User: My target is the UPF0250 protein CUN60_10795 from Pseudomonadota, or possibly one domain of it.

Target sequence: MSENSKMEELLQFPCSFAIKIMGFNHPELIAEVSAIIIKHTEGFNHEKDLQYKLSRAGNYLSITANINATSKAQLDSIYLALNSHPLVKITL

Starting minibinder, 91 residues: GDEEDKEELIELLEEEIEELEKKIKPLEPKILQLKKDGLSEKFRILLAIIERLRAVIQVGDPDTPEAIEAIQAEFKLFKMLFNELVKALEQ

Computed backbone of the complex, before any changes:
């Protein structure tokens, strides 16, 4: 088995995966991020699976969403949807 | 204004990079002790990712689409390689 094949199998699904979202501090940001994640996952509960903090000056929210990732395609769809939202600045 | 927004985004990104360092630093003694082929290489790649992330934030404008895309790709790569390194250490 080549080393390239081993590196292409880095994530074994299903697995716990933390997505970091930095967006503008807006009253709807958390609800809209949660709605995106719920659309692509099963069992996501923003009260237990989402944490956030304000940036130092309060202009951004830094959100951590813990999901049950079931495939690379699912993860890619979540990142694409989050990156397309006008309130989301960067996803990690 | 715009400069204040960039500075605040940079601070958030720097905090995330520091978290990556905190995840990888405790692993170095185990990697050195085990002396398994490939572990040191994975560790060096992870350190290189951290240094590339710092360079993009310090030299570039992290608010450009190109910089954002690069930052996201490097974090994704770090997460994938870090998981592989942890699995290899548990064997």
């Amino acid at each position: 088995m080549s080393e390239n094949s081993k590196m292409e199998e880095l994530l074994q699904f299903p697995c716990s995966f933390a997505i970091k979202i930095m967006g503008f501090n807006h009253p709807e940001l958390i609800a809209e991020v949660s709605a995106i994640i719920i659309k692509h996952t099963e069992g996501f509960n923003h009260e237990k699976d989402l944490q956030y903090k304000l940036s130092r000056a309060g202009n951004y929210l830094s959100i951590t969403a813990n999901i049950n990732a079931t495939s690379k395609a699912q993860l890619d769809s979540i990142y694409l949807a989050l990156n397309s939202h006008p309130l989301v600045k960067i996803t990690l | 204004g715009d400069e204040e927004d960039k500075e605040e985004l940079i601070e958030l990104l720097e905090e995330e990079i520091e978290e990556l360092e905190k995840k990888i630093k405790p692993l170095e003694p185990k990697i050195l002790q085990l002396k398994k082929d490939g572990l040191s290489e994975k560790f060096r790649i992870l350190l290189a990712i951290i240094e590339r992330l710092r360079a993009v934030i310090q030299v570039g404008d992290p608010d450009t689409p190109e910089a954002i895309e690069a930052i996201q790709a490097e974090f994704k790569l770090f997460k994938m390689l870090f998981n592989e390194l942890v699995k290899a250490l548990e064997q």

Where does the binder sit?

Advisor: It lies across the target's strands and reaches the neighbouring loops and helices. Binder helix 1 covers target K20, M22 and Y60 and the target loop from S55 to N59. Binder helix 3 follows the target strand from I90 to L92 and continues toward target L10 and L11. All structures and binding outcomes here are computed predictions, not laboratory measurements.

User: What does L13W do in binder helix 1?

Advisor: Predicted affinity falls sharply, so the starting design remains the template, meaning the best design so far. Tryptophan touches target M22 as leucine does, but binder L9 loses target Y60 and binder E16 loses target L92. The bulky ring probably disturbs how the helix sits.

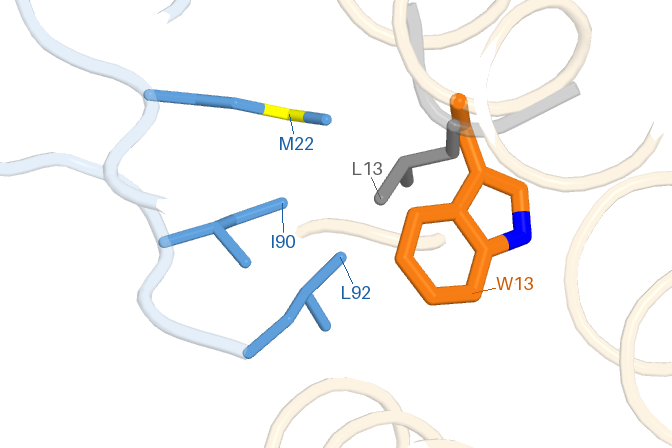
L13W near target M22, I90 and L92, with the old side chain gray, the new one orange and target residues blue. Only one of the repeated predictions is pictured each time, with dashes for its possible hydrogen bonds; the text counts only contacts that most of the models share.

User: And K87Q, in helix 3?

Advisor: Predicted affinity rises, and this mutant becomes the template. Lysine only grazes target L10 and Q12, and glutamine makes no lasting contact, so the contacts do not explain the gain.

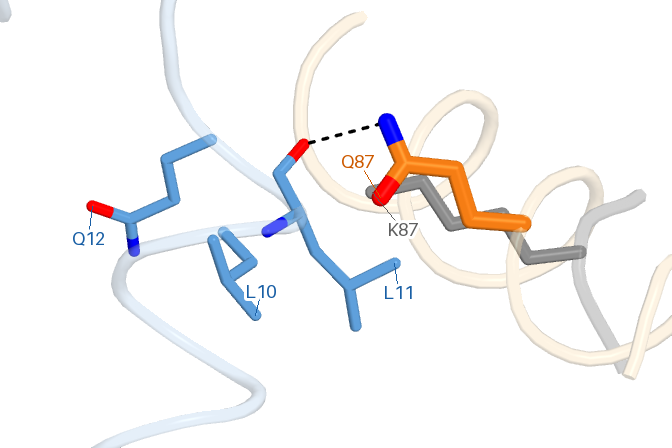
K87Q with target L10, L11 and Q12.

User: What about D5Q, in helix 1?

Advisor: It raises predicted affinity and joins K87Q in the template. Aspartate hydrogen-bonds to target N59, whereas glutamine rests against both target N59 and Y60. Binder E4 also gains target A57, and binder E8 bonds to the backbone of target R56. The longer, neutral side chain may fit better beside this loop.

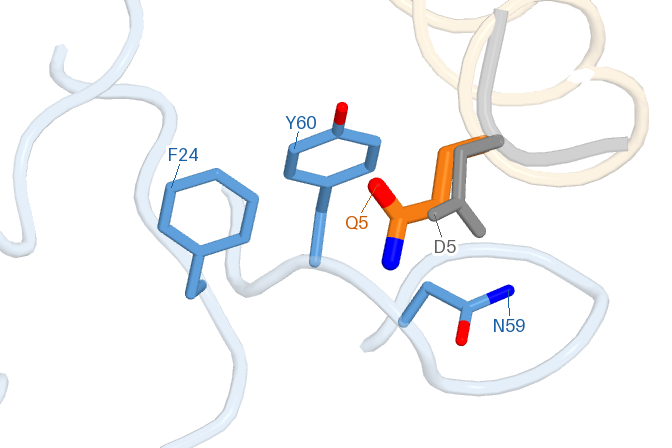
D5Q with target F24, N59 and Y60.

User: How does N83H in binder helix 3 fare?

Advisor: Predicted affinity is about level, and the template keeps asparagine. Either side chain leans on target L11, and an added contact between binder L81 and target L10 brings no evident benefit.

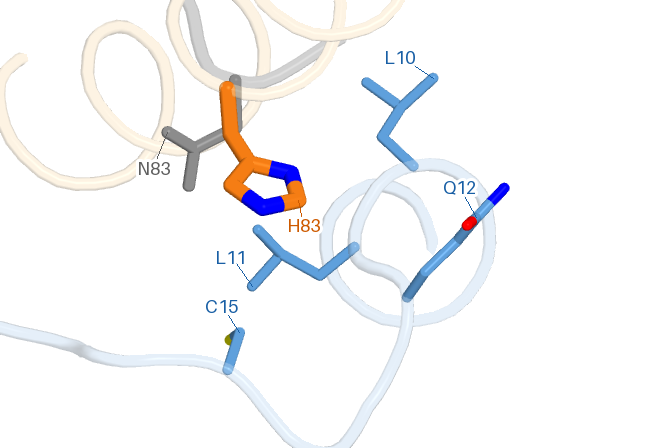
Binder N83H with target L10, L11, Q12 and C15.

User: What happens with E4P, early in helix 1?

Advisor: Predicted affinity falls, so glutamate stays. It touches target A57 and hydrogen-bonds to target N59, while proline does neither. Binder E8 also loses its bonds to the backbone of target R56 and A57. Proline's constrained ring may reshape the start of the helix.

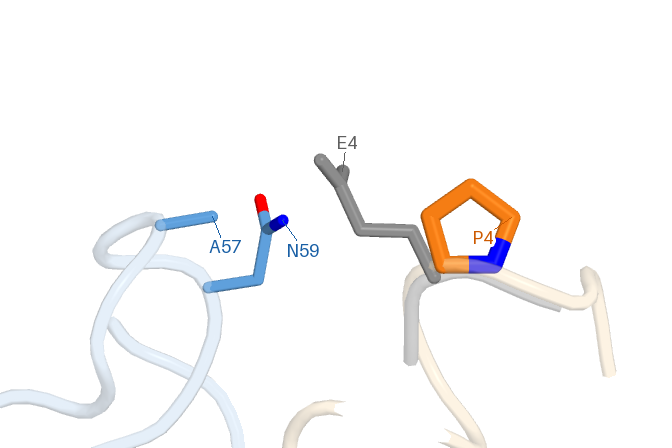
E4P with target A57 and N59.

User: And L12T, further along that helix?

Advisor: This replacement lowers predicted affinity and is dropped. Leucine nestles among target M22, S55, Y60 and S62, but threonine reaches only M22. It is probably too short and polar to fill that space, and it is also less suited to a helix.

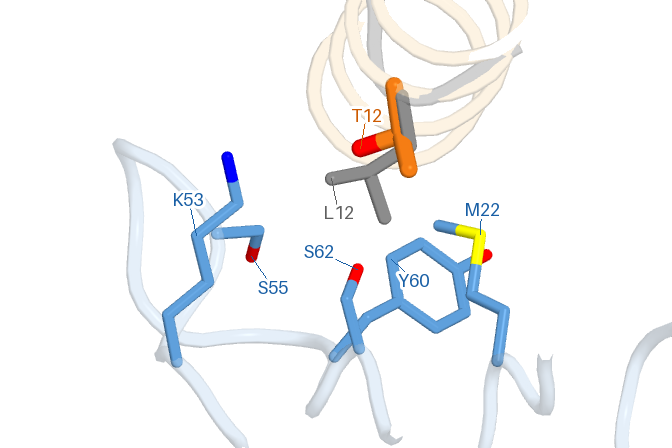
L12T with target M22, K53, S55, Y60 and S62.

User: What does L81E do in helix 3?

Advisor: Predicted affinity hardly moves, so leucine remains. It only brushes target L10 in this template, and glutamate lies against the same residue. This peripheral position appears to tolerate a charge.

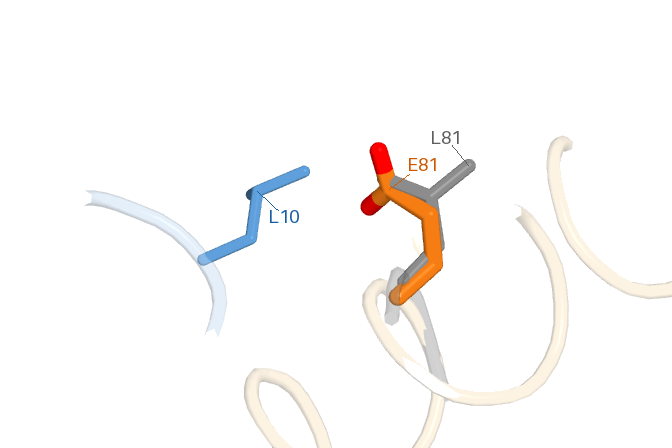
L81E with target L10.

User: How about I71W, also in helix 3?

Advisor: Predicted affinity falls, and the template is unchanged. Isoleucine sits against target I90, whereas tryptophan merely skims target I90 and L92. Binder L12 also loses target Y60, suggesting that the large ring fits poorly and shifts the interface.

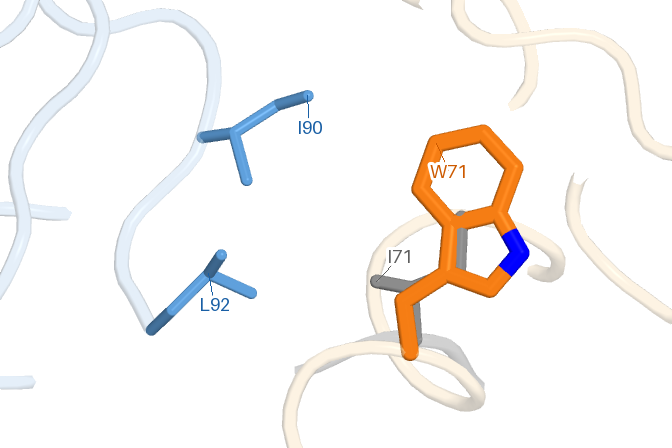
I71W with target I90 and L92.

User: What about the double mutant L13Y/N83H?

Advisor: The pair lowers predicted affinity, and neither is kept. Tyrosine retains leucine's contacts with target M22 and L92 and adds target I90, while histidine stays on target L11. However, binder L12 loses target S62 and binder I68 loses target K89. Since N83H alone is neutral, tyrosine is the likely cause, perhaps through crowding like that of tryptophan.

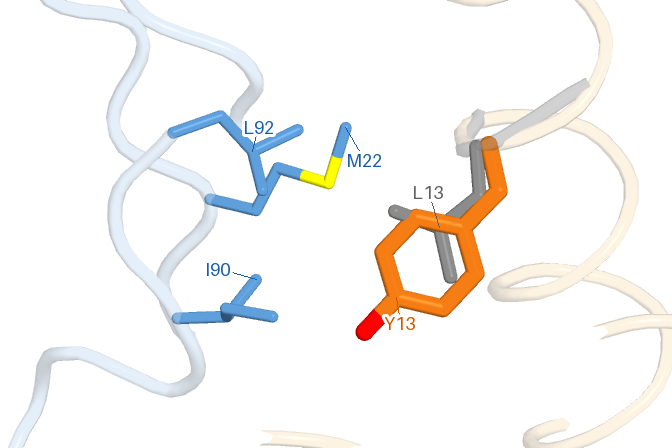
L13Y with target M22, I90 and L92.

User: And L13E?

Advisor: Predicted affinity falls, so leucine stays. Its contacts with target M22 and L92 give way to glancing ones with target M22 and I90. A carboxylate is a poor match for these nonpolar residues. Together with the aromatic mutants, this suggests a preference for a medium-sized hydrophobic side chain.

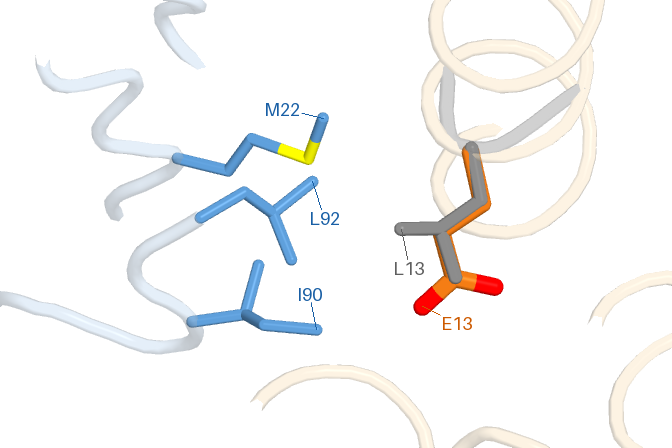
L13E with target M22, I90 and L92.

User: What does E16M do in helix 1?

Advisor: There is a large fall in predicted affinity, and glutamate is retained. Methionine still touches target K20 and M22, but loses target L92 and the salt bridge to K20. Binder E19 picks up a bridge to that lysine without rescuing the mutant, so the charge seems to matter specifically at binder position 16.

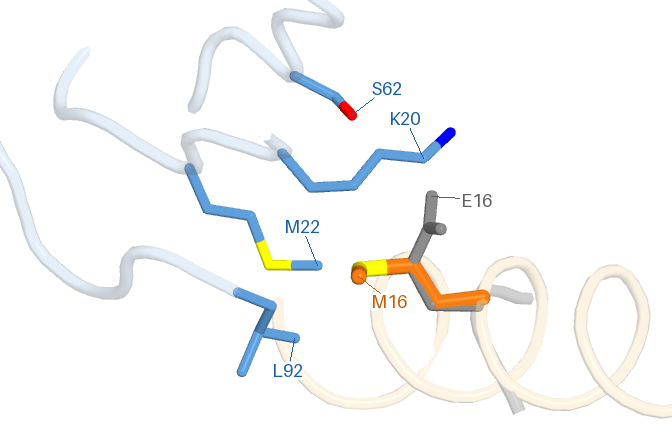
E16M with target K20, M22, S62 and L92.

User: How does Q72L in helix 3 fare?

Advisor: Predicted affinity falls steeply, so it is discarded. Glutamine lies along target I90 and T91 and hydrogen-bonds to both the backbone and side chain of T91. Leucine touches target L92 instead, and its side chain cannot form those bonds, which probably removes an anchor on the strand.

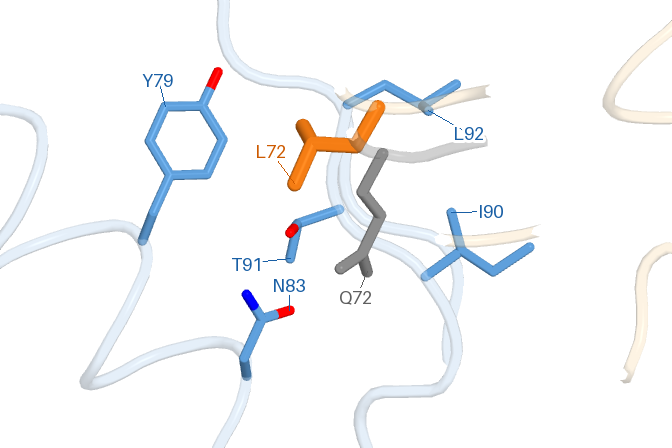
Q72L with target Y79, N83, I90, T91 and L92.

User: And Q72N?

Advisor: Predicted affinity again falls sharply, and glutamine stays. Asparagine keeps the bond to the backbone of target T91, but loses the side-chain bond and the close fit against target I90 and T91. Binder I71 loses target I90 too. An amide alone appears insufficient without glutamine's extra reach.

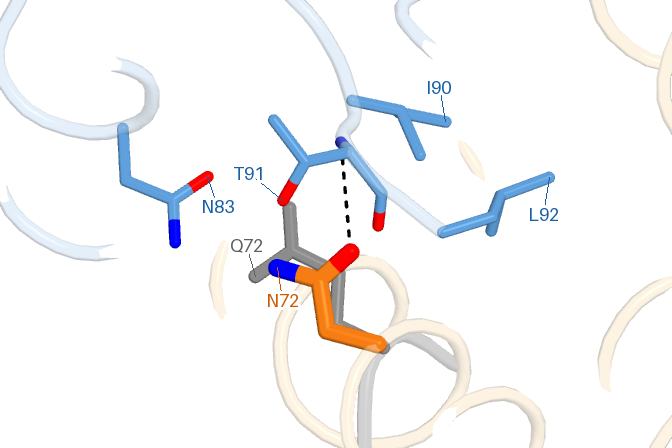
Q72N with target N83, I90, T91 and L92.

User: What about I49S/L77S, in helices 2 and 3?

Advisor: Predicted affinity rises, and both replacements enter the template. Neither original residue has a stable target contact, and of the serines only S77 even grazes the target, at N4. Elsewhere, binder L9 gains target M22, binder K79 settles against target L92, and binder Q87 bonds to the backbone of target Q12, while some helix 1 contacts disappear. The effect may be an indirect adjustment of the helices, and neither replacement can be credited alone.

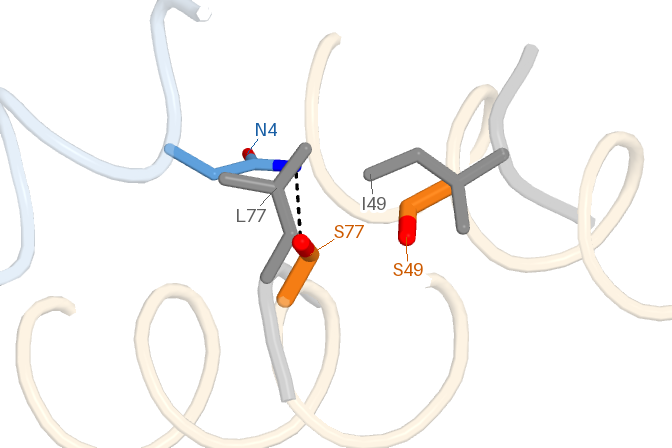
I49S/L77S with target N4.

User: What happens with E8R/L81I in the binder?

Advisor: Predicted affinity falls, and the pair is left out. Glutamate hydrogen-bonds to target S55 and N59 and to the backbone of target A57, G58 and N59. Arginine gives up that network and only brushes target Y60, while isoleucine loses the contact that binder L81 now makes with target M7. The lost loop bonds are a plausible cause, but this mutant does not separate the two effects.

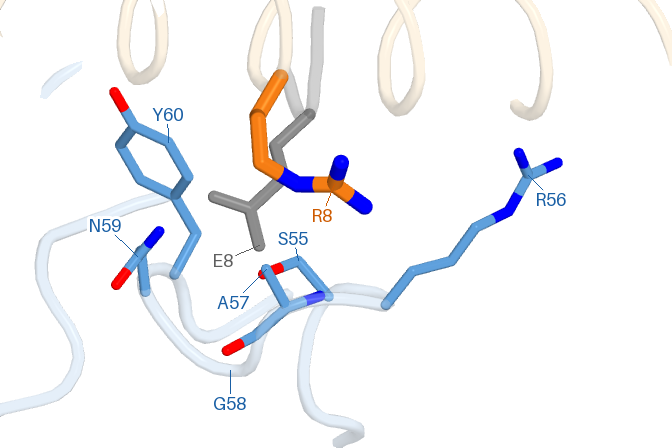
Binder E8R with target S55, R56, A57, G58, N59 and Y60.

User: And L81A?

Advisor: It lowers predicted affinity, so leucine remains. Alanine scarcely reaches target M7, on which leucine rests, and binder I68 loses target K89. Since glutamate is tolerated here in an earlier template, length may matter more than hydrophobicity.

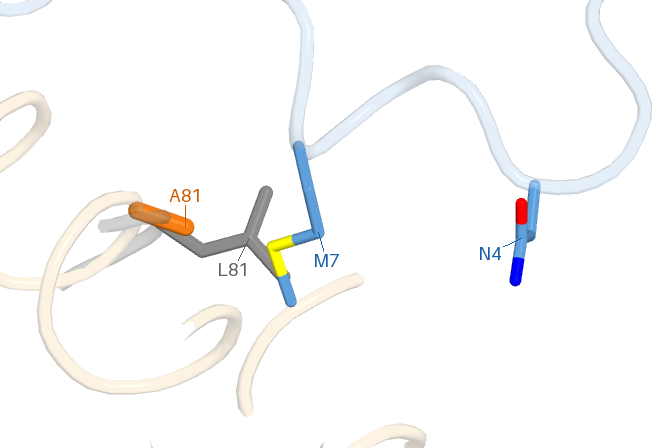
L81A with target N4 and M7.

User: What does K76R do in helix 3?

Advisor: Predicted affinity is essentially unchanged, and the template keeps lysine. Both long, positive side chains lie against target Y79 and seem interchangeable there.

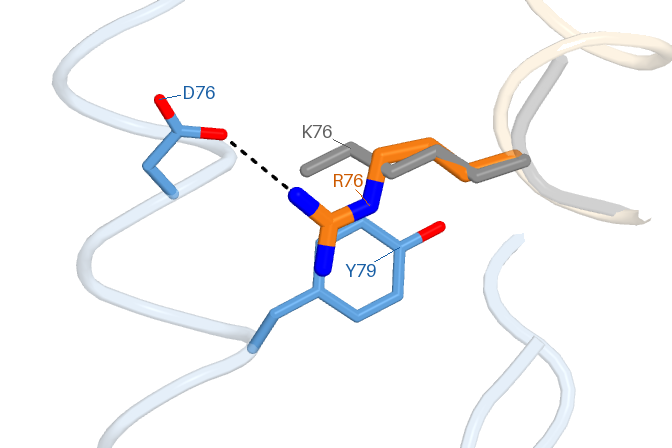
K76R with target D76 and Y79.

User: How about Q87L?

Advisor: Predicted affinity falls, so glutamine stays. In this template it touches target L11 and Q12 and bonds to the backbone of Q12. Leucine contacts target L10 instead, while binder E16 and K79 also lose some packing. With lysine also less favored, a neutral side chain that can hydrogen-bond seems to suit this position.

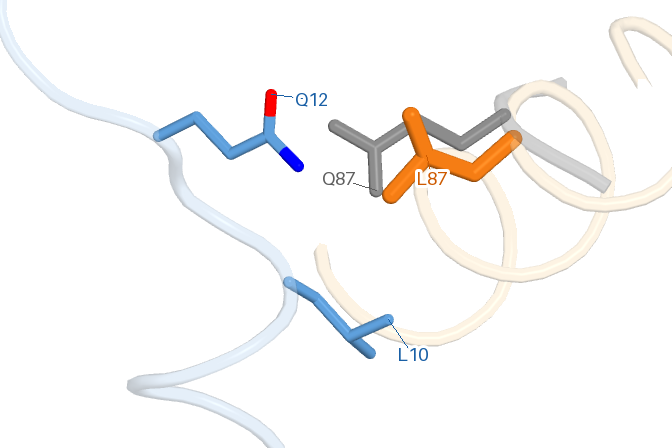
Q87L with target L10 and Q12, with the old binder overlaid on the new pose.

User: Which design is best overall?

Advisor: The template carrying D5Q/I49S/L77S/K87Q. Its predicted affinity is far above that of the start, and its interface is modelled with confidence.

Final sequence: GDEEQKEELIELLEEEIEELEKKIKPLEPKILQLKKDGLSEKFRILLASIERLRAVIQVGDPDTPEAIEAIQAEFKSFKMLFNELVQALEQ

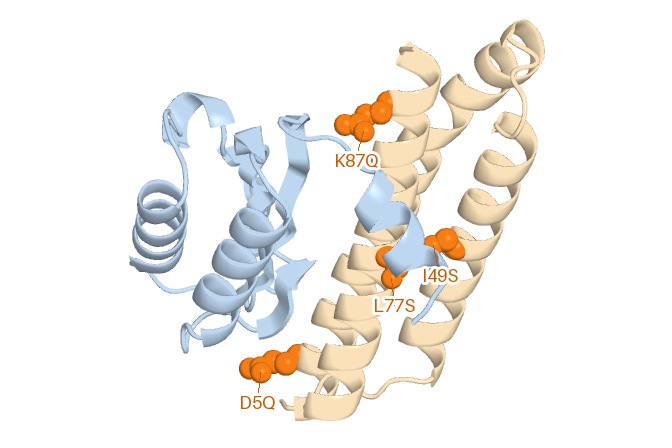
The whole final complex, with the target pale blue, the binder pale orange and side chains that differ from the start as orange spheres.

User: So what does this target want from a binder?

Advisor: On helix 1, the predictions favor leucines at binder positions 9, 12 and 13, covering the patch around target M22, Y60 and L92. Polar residues frame them: binder Q5 and E8 engage the target loop around N59, and binder E16 pairs with target K20. Binder E11 and E15 add salt bridges to target R56 and K53, though no mutant tests them.

On helix 3, they favor binder I71 against target I90, a full-length glutamine at binder position 72 for target T91, and binder Q87 by the backbone of target Q12. Binder position 81 appears to need enough length to reach target M7. Binder F75, K79 and M80, also untested, cover target L92, F17 and L11. Serines at binder positions 49 and 77 are favored as a pair, despite little direct contact.

The predictions argue against large aromatics at binder positions 13 and 71, a negative charge at 13, proline at 4, shorter side chains at 12, 72 and 81, and nonpolar replacements that remove the salt bridge at 16 or the hydrogen bonds at 72 and 87.